Design review of a minibinder against Geomicrobium DnaA

The target is DnaA from Geomicrobium, the protein that initiates chromosomal replication; the sequence used may cover only part of it. The site is a mostly helical surface where exposed aromatic side chains lie among polar and charged ones. All structures and binding outcomes here are inferred by computation, not observed in experiments.

Target sequence: METVELWEQTLRAVKTHVSKPSYETWLKVTNVHAIENNTMFIEAPNEFAKDWLADRYETLLSSIVQEITGHPYELTFVVQDTSTKEPIRTAQTSTALDLQLYQQGAEDLLKKQIQLKLNKHLPVEYIADSLEVSLDDVIQLIEQHQLVAEH

Starting binder, 93 residues in three helices: RLSLEEEFEQAFTKYFENVVKFVEDDLDKDDDDDDDDDDKEEIRMFIEDLEEMMDFFETRFVKQNDDSESEIIFKLPNKLYPMLLIVEEILNQ

At the start, binder helices 1 and 2 cover target Pro21, Trp26, Phe48 and Trp52, with salt bridges to target Asp55 and Arg56 alongside. Every mutation is in the binder, and each trial builds on and is compared with the best design so far.

Trial 1. Glu24→Leu ranks far worse. This helix 1 glutamate has no stable contact with the target, yet the variant cannot be docked with confidence. The contacts offer no explanation, though losing a surface charge might affect the binder's own fold.

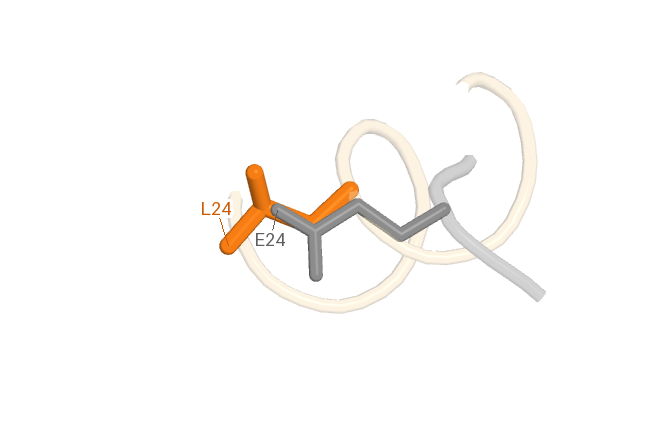
Glu24→Leu, with no target residue near enough to draw; close-ups show the old side chain in gray, the new one in orange and target residues in blue. The close-ups each come from a single predicted structure, whose polar contacts are dashed; some don't hold up in repeat predictions, and the text doesn't count them.

Trial 2. Lys63→Arg with Asn78→Leu leaves computed binding about the same. Position 63 in helix 2 keeps its positive charge and stays out of the interface. The pose shifts, and Leu78 in helix 3 only grazes target Tyr102, probably burying too little surface to matter. Neither mutation is kept.

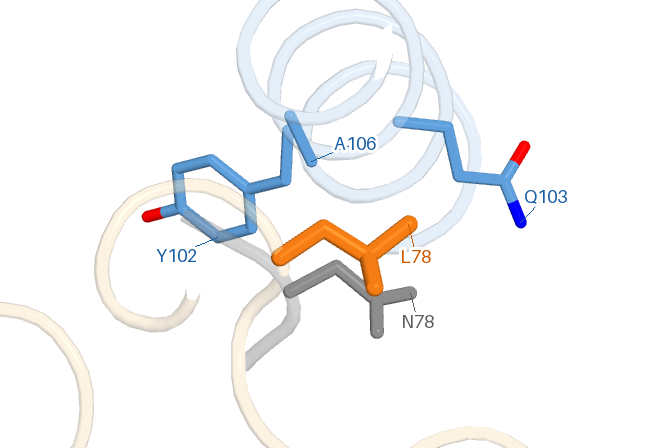
Asn78→Leu with target Tyr102, Gln103 and Ala106.

Trial 3. Phe8→Trp with Asn78→Ser gives a far poorer predicted binder. Phe8 in helix 1 rests against target Phe48, while Asn78 has no regular partner. No reliable pose emerges for the variant. A larger ring may crowd Phe48, but the two mutations cannot be separated.

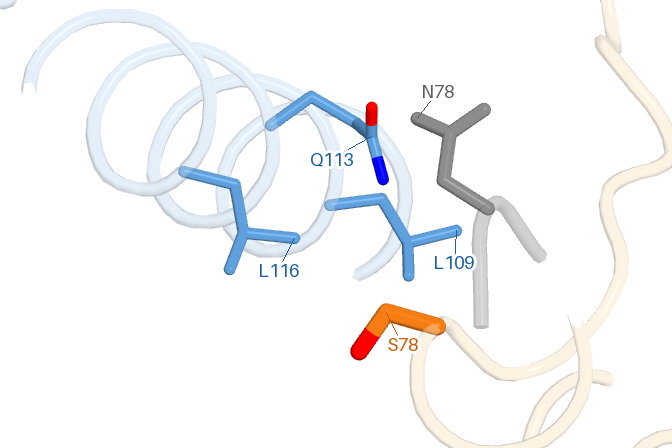
Asn78→Ser with target Leu109, Gln113 and Leu116.

Trial 4. With Leu4→Phe and Val62→Thr, computed binding goes down sharply. Leu4, near the start of helix 1, lies against target Glu47, and Val62 in helix 2 makes no lasting contact. The placement of the variant is too uncertain to show whether the added bulk or the added polarity is responsible.

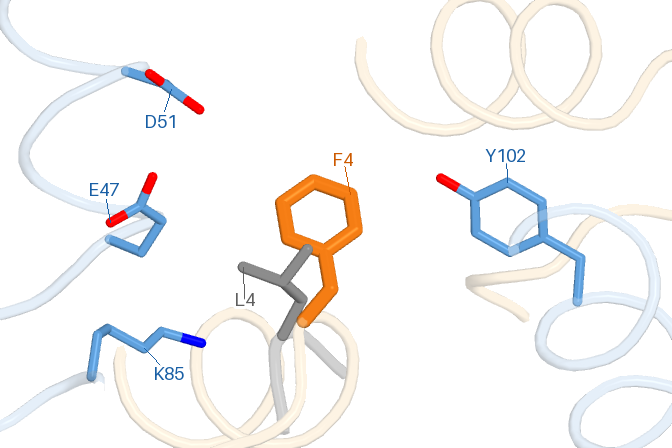
Leu4→Phe with target Glu47, Asp51, Lys85 and Tyr102.

Trial 5. Tyr15→Phe with Glu52→Asp ranks worse. In helix 1, Phe15 covers target Pro21, Ser22 and Thr25 just as tyrosine does. In helix 2, the shorter Asp52 keeps the salt bridge to target Arg56 and also touches target Trp52. However, the pose moves, and binder Asp49 loses its own bridge to Arg56 while gaining a hydrogen bond to target Ser22. Even conservative substitutions can apparently rearrange this polar network.

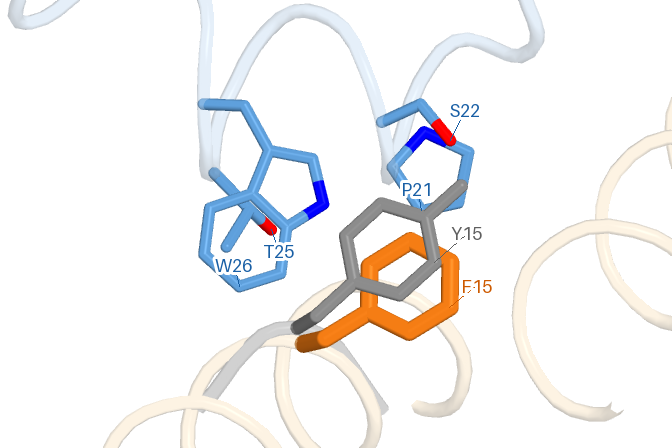
Tyr15→Phe with target Pro21, Ser22, Thr25 and Trp26.

Trial 6. Pro77→Phe ranks better. The proline, in helix 3, has no consistent target contact, whereas the phenylalanine settles against target Leu109 in a shifted pose. The gain plausibly comes from burying hydrophobic surface, and perhaps from restoring a backbone amide that can hydrogen-bond within the helix. Binder Phe61 loses contact with target Asp51. This becomes the best design so far.

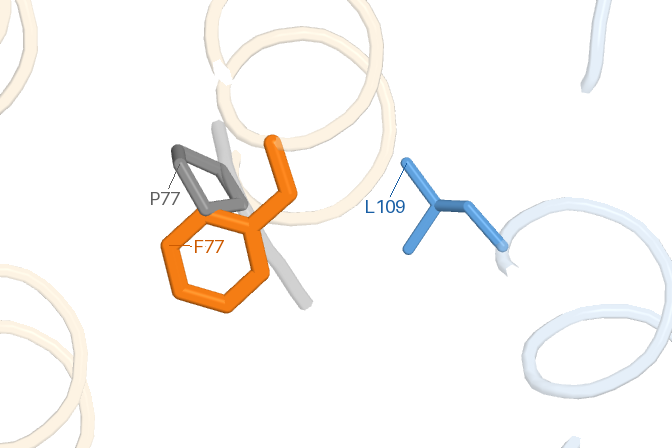
Pro77→Phe with target Leu109.

Trial 7. Phe16→Met makes little difference to the ranking. Phe16 in helix 1 only brushes target Thr93, and methionine finds no steady partner. As the pose shifts, binder Met45 and Asp49 gain contacts around target Ser19, while binder Phe22 and Phe46 lose contacts in the same area. These changes may cancel, and Phe16 stays.

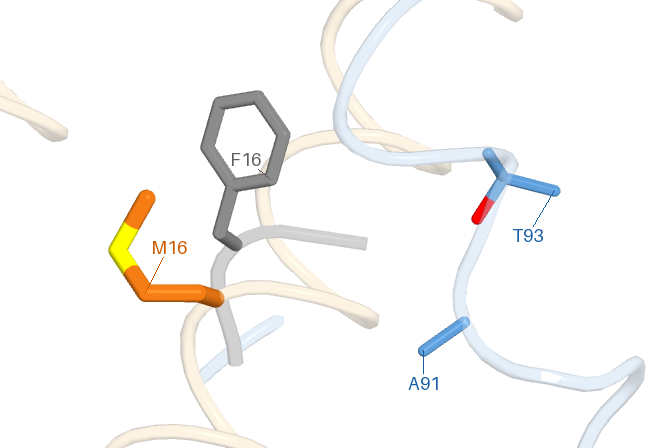
Phe16→Met with target Ala91 and Thr93.

Trial 8. Arg60→Tyr with Pro82→Lys yields a better predicted binder. Arg60 in helix 2 forms a salt bridge with target Asp51. Tyrosine hydrogen-bonds to that carboxylate instead and lays its ring against target Phe48 and Ile88, which suits a spot that is part polar and part hydrophobic. Lys82 gives up the proline's contact with target Tyr102 but may make helix 3 more regular. In the new pose, binder Phe12 reaches target Phe48 and binder Asp26 pairs with target Lys20. Both mutations are carried forward, with their separate contributions unknown.

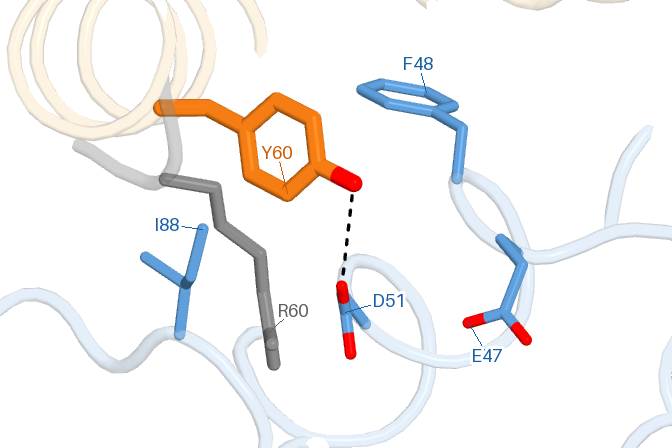
Arg60→Tyr with target Glu47, Phe48, Asp51 and Ile88.

Trial 9. Ala11→Leu ranks about level with the best design so far. Both side chains reach from helix 1 to target Trp26, and the larger one finds no additional partner. There seems to be room for leucine but little reward for it, so alanine remains.

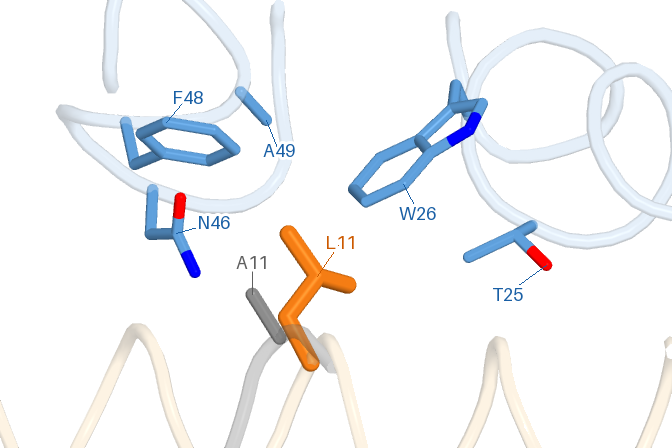
Ala11→Leu with target Thr25, Trp26, Asn46, Phe48 and Ala49.

Trial 10. Phe12→Trp lowers computed binding. Either ring at this helix 1 position sits against target Phe48, so the contacts do not account for the drop. The larger indole may simply fit less well, and Phe12 is retained.

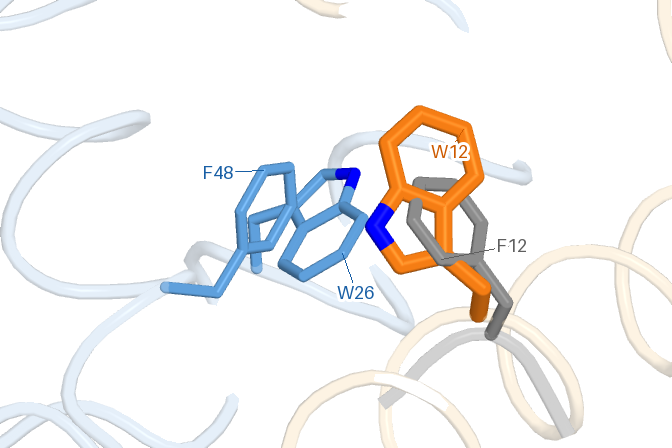
Phe12→Trp with target Trp26 and Phe48.

Trial 11. Asp55→Glu with Glu71→Gln ranks far worse. Binder Asp55 in helix 2 hydrogen-bonds to target Tyr102. Glu71 in helix 3 forms a salt bridge with target Lys117, hydrogen-bonds to Ser130 and touches Leu131. Neither replacement holds any of these contacts, and the binder moves, bringing helix 1 toward Tyr102. One mutation lengthens an acid and the other removes a charge, so either could undo a polar anchor.

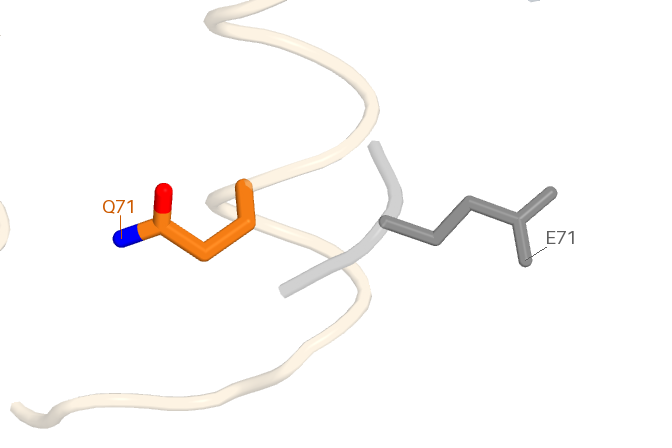
Glu71→Gln, with no target residue close enough to be shown.

Trial 12. Asp49→Ile is a poorer predicted binder. From helix 2, the aspartate hydrogen-bonds to target Ser22 and to the backbone and side chain of Ser19, and it forms a salt bridge with Arg56. Isoleucine can make none of these bonds and merely skims Ser22. The bridge from binder Asp26 to target Lys20 also disappears. This cluster of hydrogen-bond donors appears to need a polar partner, and Asp49 stays.

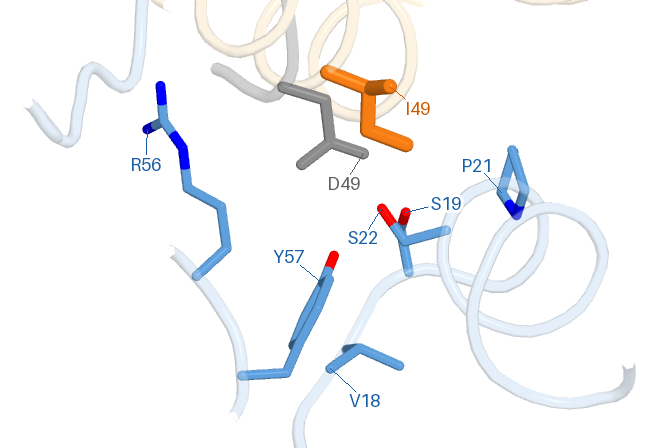
Asp49→Ile with target Ser19, Pro21, Ser22 and Arg56.

Trial 13. Glu7→Asp with Asp49→Leu sends computed binding far down. Glu7 in helix 1 lightly touches target Asn46 and Glu47, and the shorter aspartate loses that contact. Leu49 forfeits the whole network with target Ser19, Ser22 and Arg56. This agrees with the isoleucine result, although the steeper fall cannot be assigned to either mutation alone.

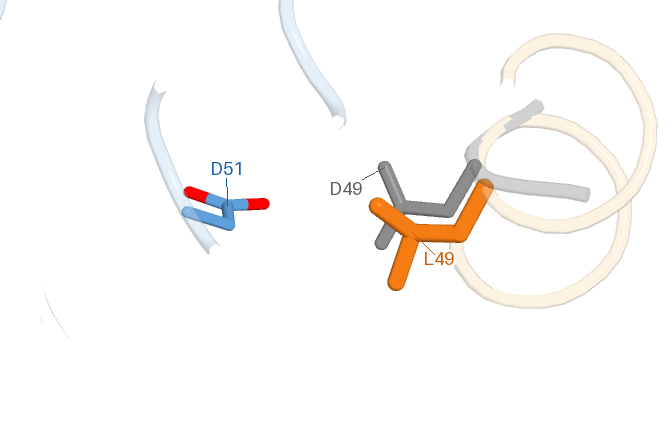
Asp49→Leu with target Asp51.

Trial 14. With Phe8→Ala and Asp67→Asn, computed binding goes up. Alanine still touches target Phe48, while binder Leu4 gains contact with target Glu47 and binder Glu7 hydrogen-bonds to the Phe48 backbone. A small residue may let helix 1 sit closer, which would also fit the poor showing of the Trp8 variant. In the loop before helix 3, Asn67 drops a faint contact with target Lys112, and neighbouring Ser68 hydrogen-bonds to that lysine. Neither mutation is tested alone, and both enter the best design so far.

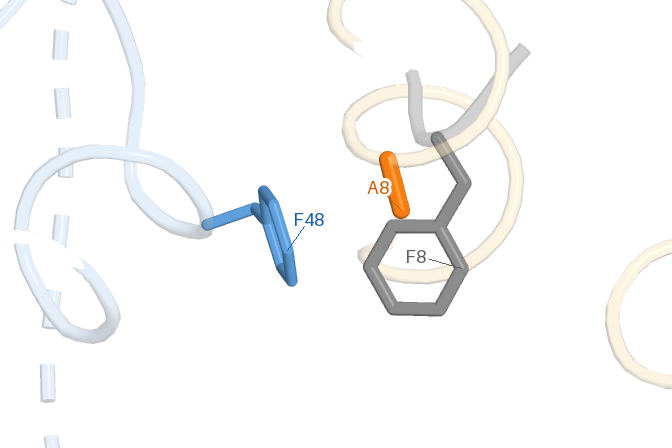
Phe8→Ala with target Phe48.

Trial 15. Leu4→Tyr with Glu17→Lys ranks worse. Tyr4 keeps leucine's contacts with target Glu47 and Phe48 and adds a hydrogen bond to Asp51. Position 17 in helix 1 stays clear of the target with either charge. Farther away, binder Tyr15 leaves target Trp26, and Asp49 loses its bonds to target Arg56 and the Ser19 backbone. Those losses may outweigh the local gain.

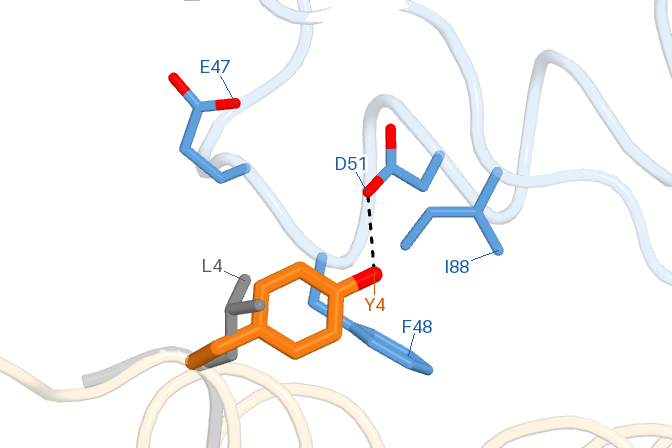
Leu4→Tyr with target Glu47, Phe48, Asp51 and Ile88.

Trial 16. Met53→Asn makes a much poorer predicted binder. Methionine in helix 2 lies against target Trp52. Asparagine still touches that ring and adds a hydrogen bond to target Arg56, but a short polar amide is probably a weak substitute for a flexible hydrophobic chain beside an aromatic surface. Binder Tyr15 again parts from target Trp26, and Asp49 from the Ser19 backbone. Met53 is kept.

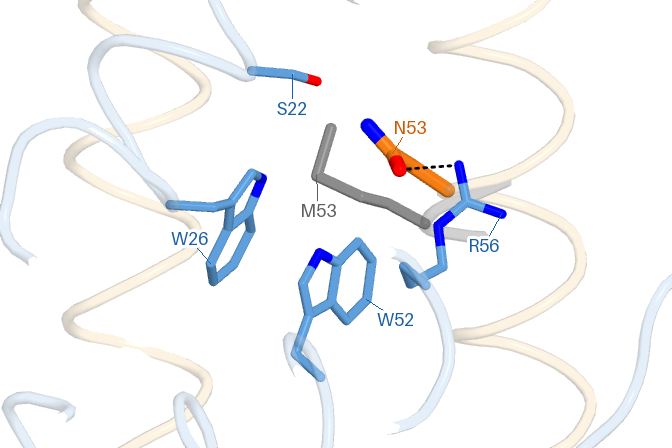
Met53→Asn with target Ser22, Trp26, Trp52 and Arg56.

Trial 17. Phe22→Arg with Tyr81→Ile ranks far worse. Phe22 in helix 1 covers target Lys20 and Pro21, whereas arginine loses Pro21 and puts a positive charge beside the lysine. Tyr81 in helix 3 spans target Tyr102, Gln103 and Ala106, none of which isoleucine holds. Charge repulsion and lost aromatic packing are both plausible causes, and neither mutation is kept.

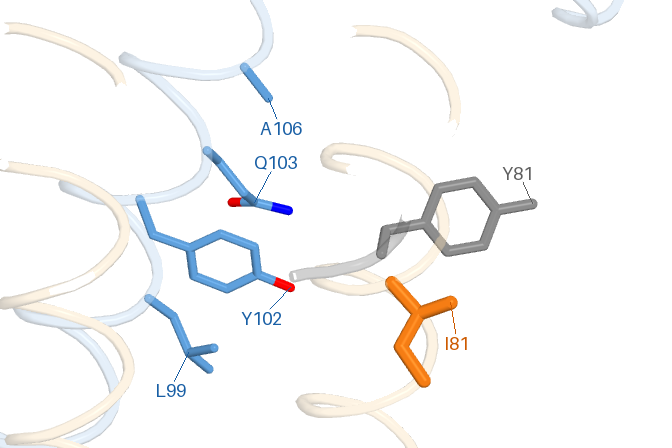
Tyr81→Ile with target Leu99, Tyr102, Gln103 and Ala106.

The best design overall comes from trial 14 and carries Phe8→Ala, Arg60→Tyr, Asp67→Asn, Pro77→Phe and Pro82→Lys. It ranks far better than the start, and its interface is predicted with confidence.

Final binder: RLSLEEEAEQAFTKYFENVVKFVEDDLDKDDDDDDDDDDKEEIRMFIEDLEEMMDFFETYFVKQNDNSESEIIFKLFNKLYKMLLIVEEILNQ

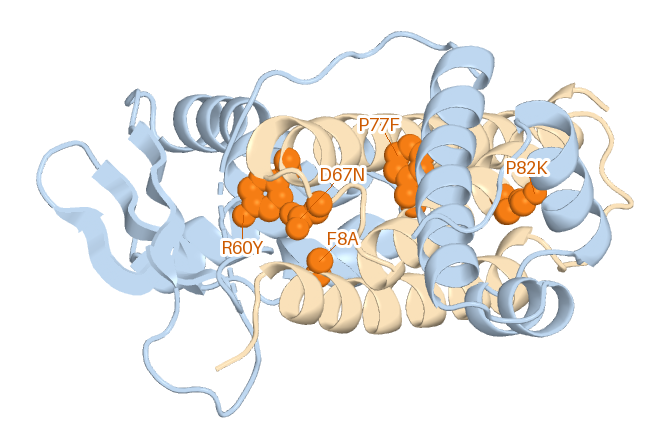
The whole final complex, with the target in pale blue, the binder in pale orange and side chains that differ from the start as orange spheres.

The predictions favor a binder that covers two regions of this target. In the first, target Trp26, Phe48 and Trp52 take hydrophobic partners from helices 1 and 2: Phe12, Tyr15, Met53, Phe56 and Tyr60, the last also hydrogen-bonding to target Asp51. A small side chain appears to suit binder position 8. Nearby, binder Phe22 covers target Lys20 and Pro21, and the carboxylate of Asp49 ties together target Ser19, Ser22 and Arg56.

The second region runs along the target helix from Leu99 to Lys117 and includes Leu131. It is met by aromatic residues at binder positions 74, 77 and 81, with Asp55 bonded to target Tyr102 and Glu71 paired with target Lys117. Of the three rings, only Phe77 has its benefit shown by a lone mutation.

The clearest things to avoid, on these predictions, are a hydrophobic residue at binder position 49, a short polar one at 53, tryptophan at 12, proline at 77 and leucine at 24, although that last position makes no steady contact. Paired mutations also suggest caution with large rings at 4 and 8, a positive charge at 22, loss of the ring at 81 and changes to the acids at 55 and 71. An extra hydrogen bond does not reliably improve computed binding when established contacts elsewhere are lost.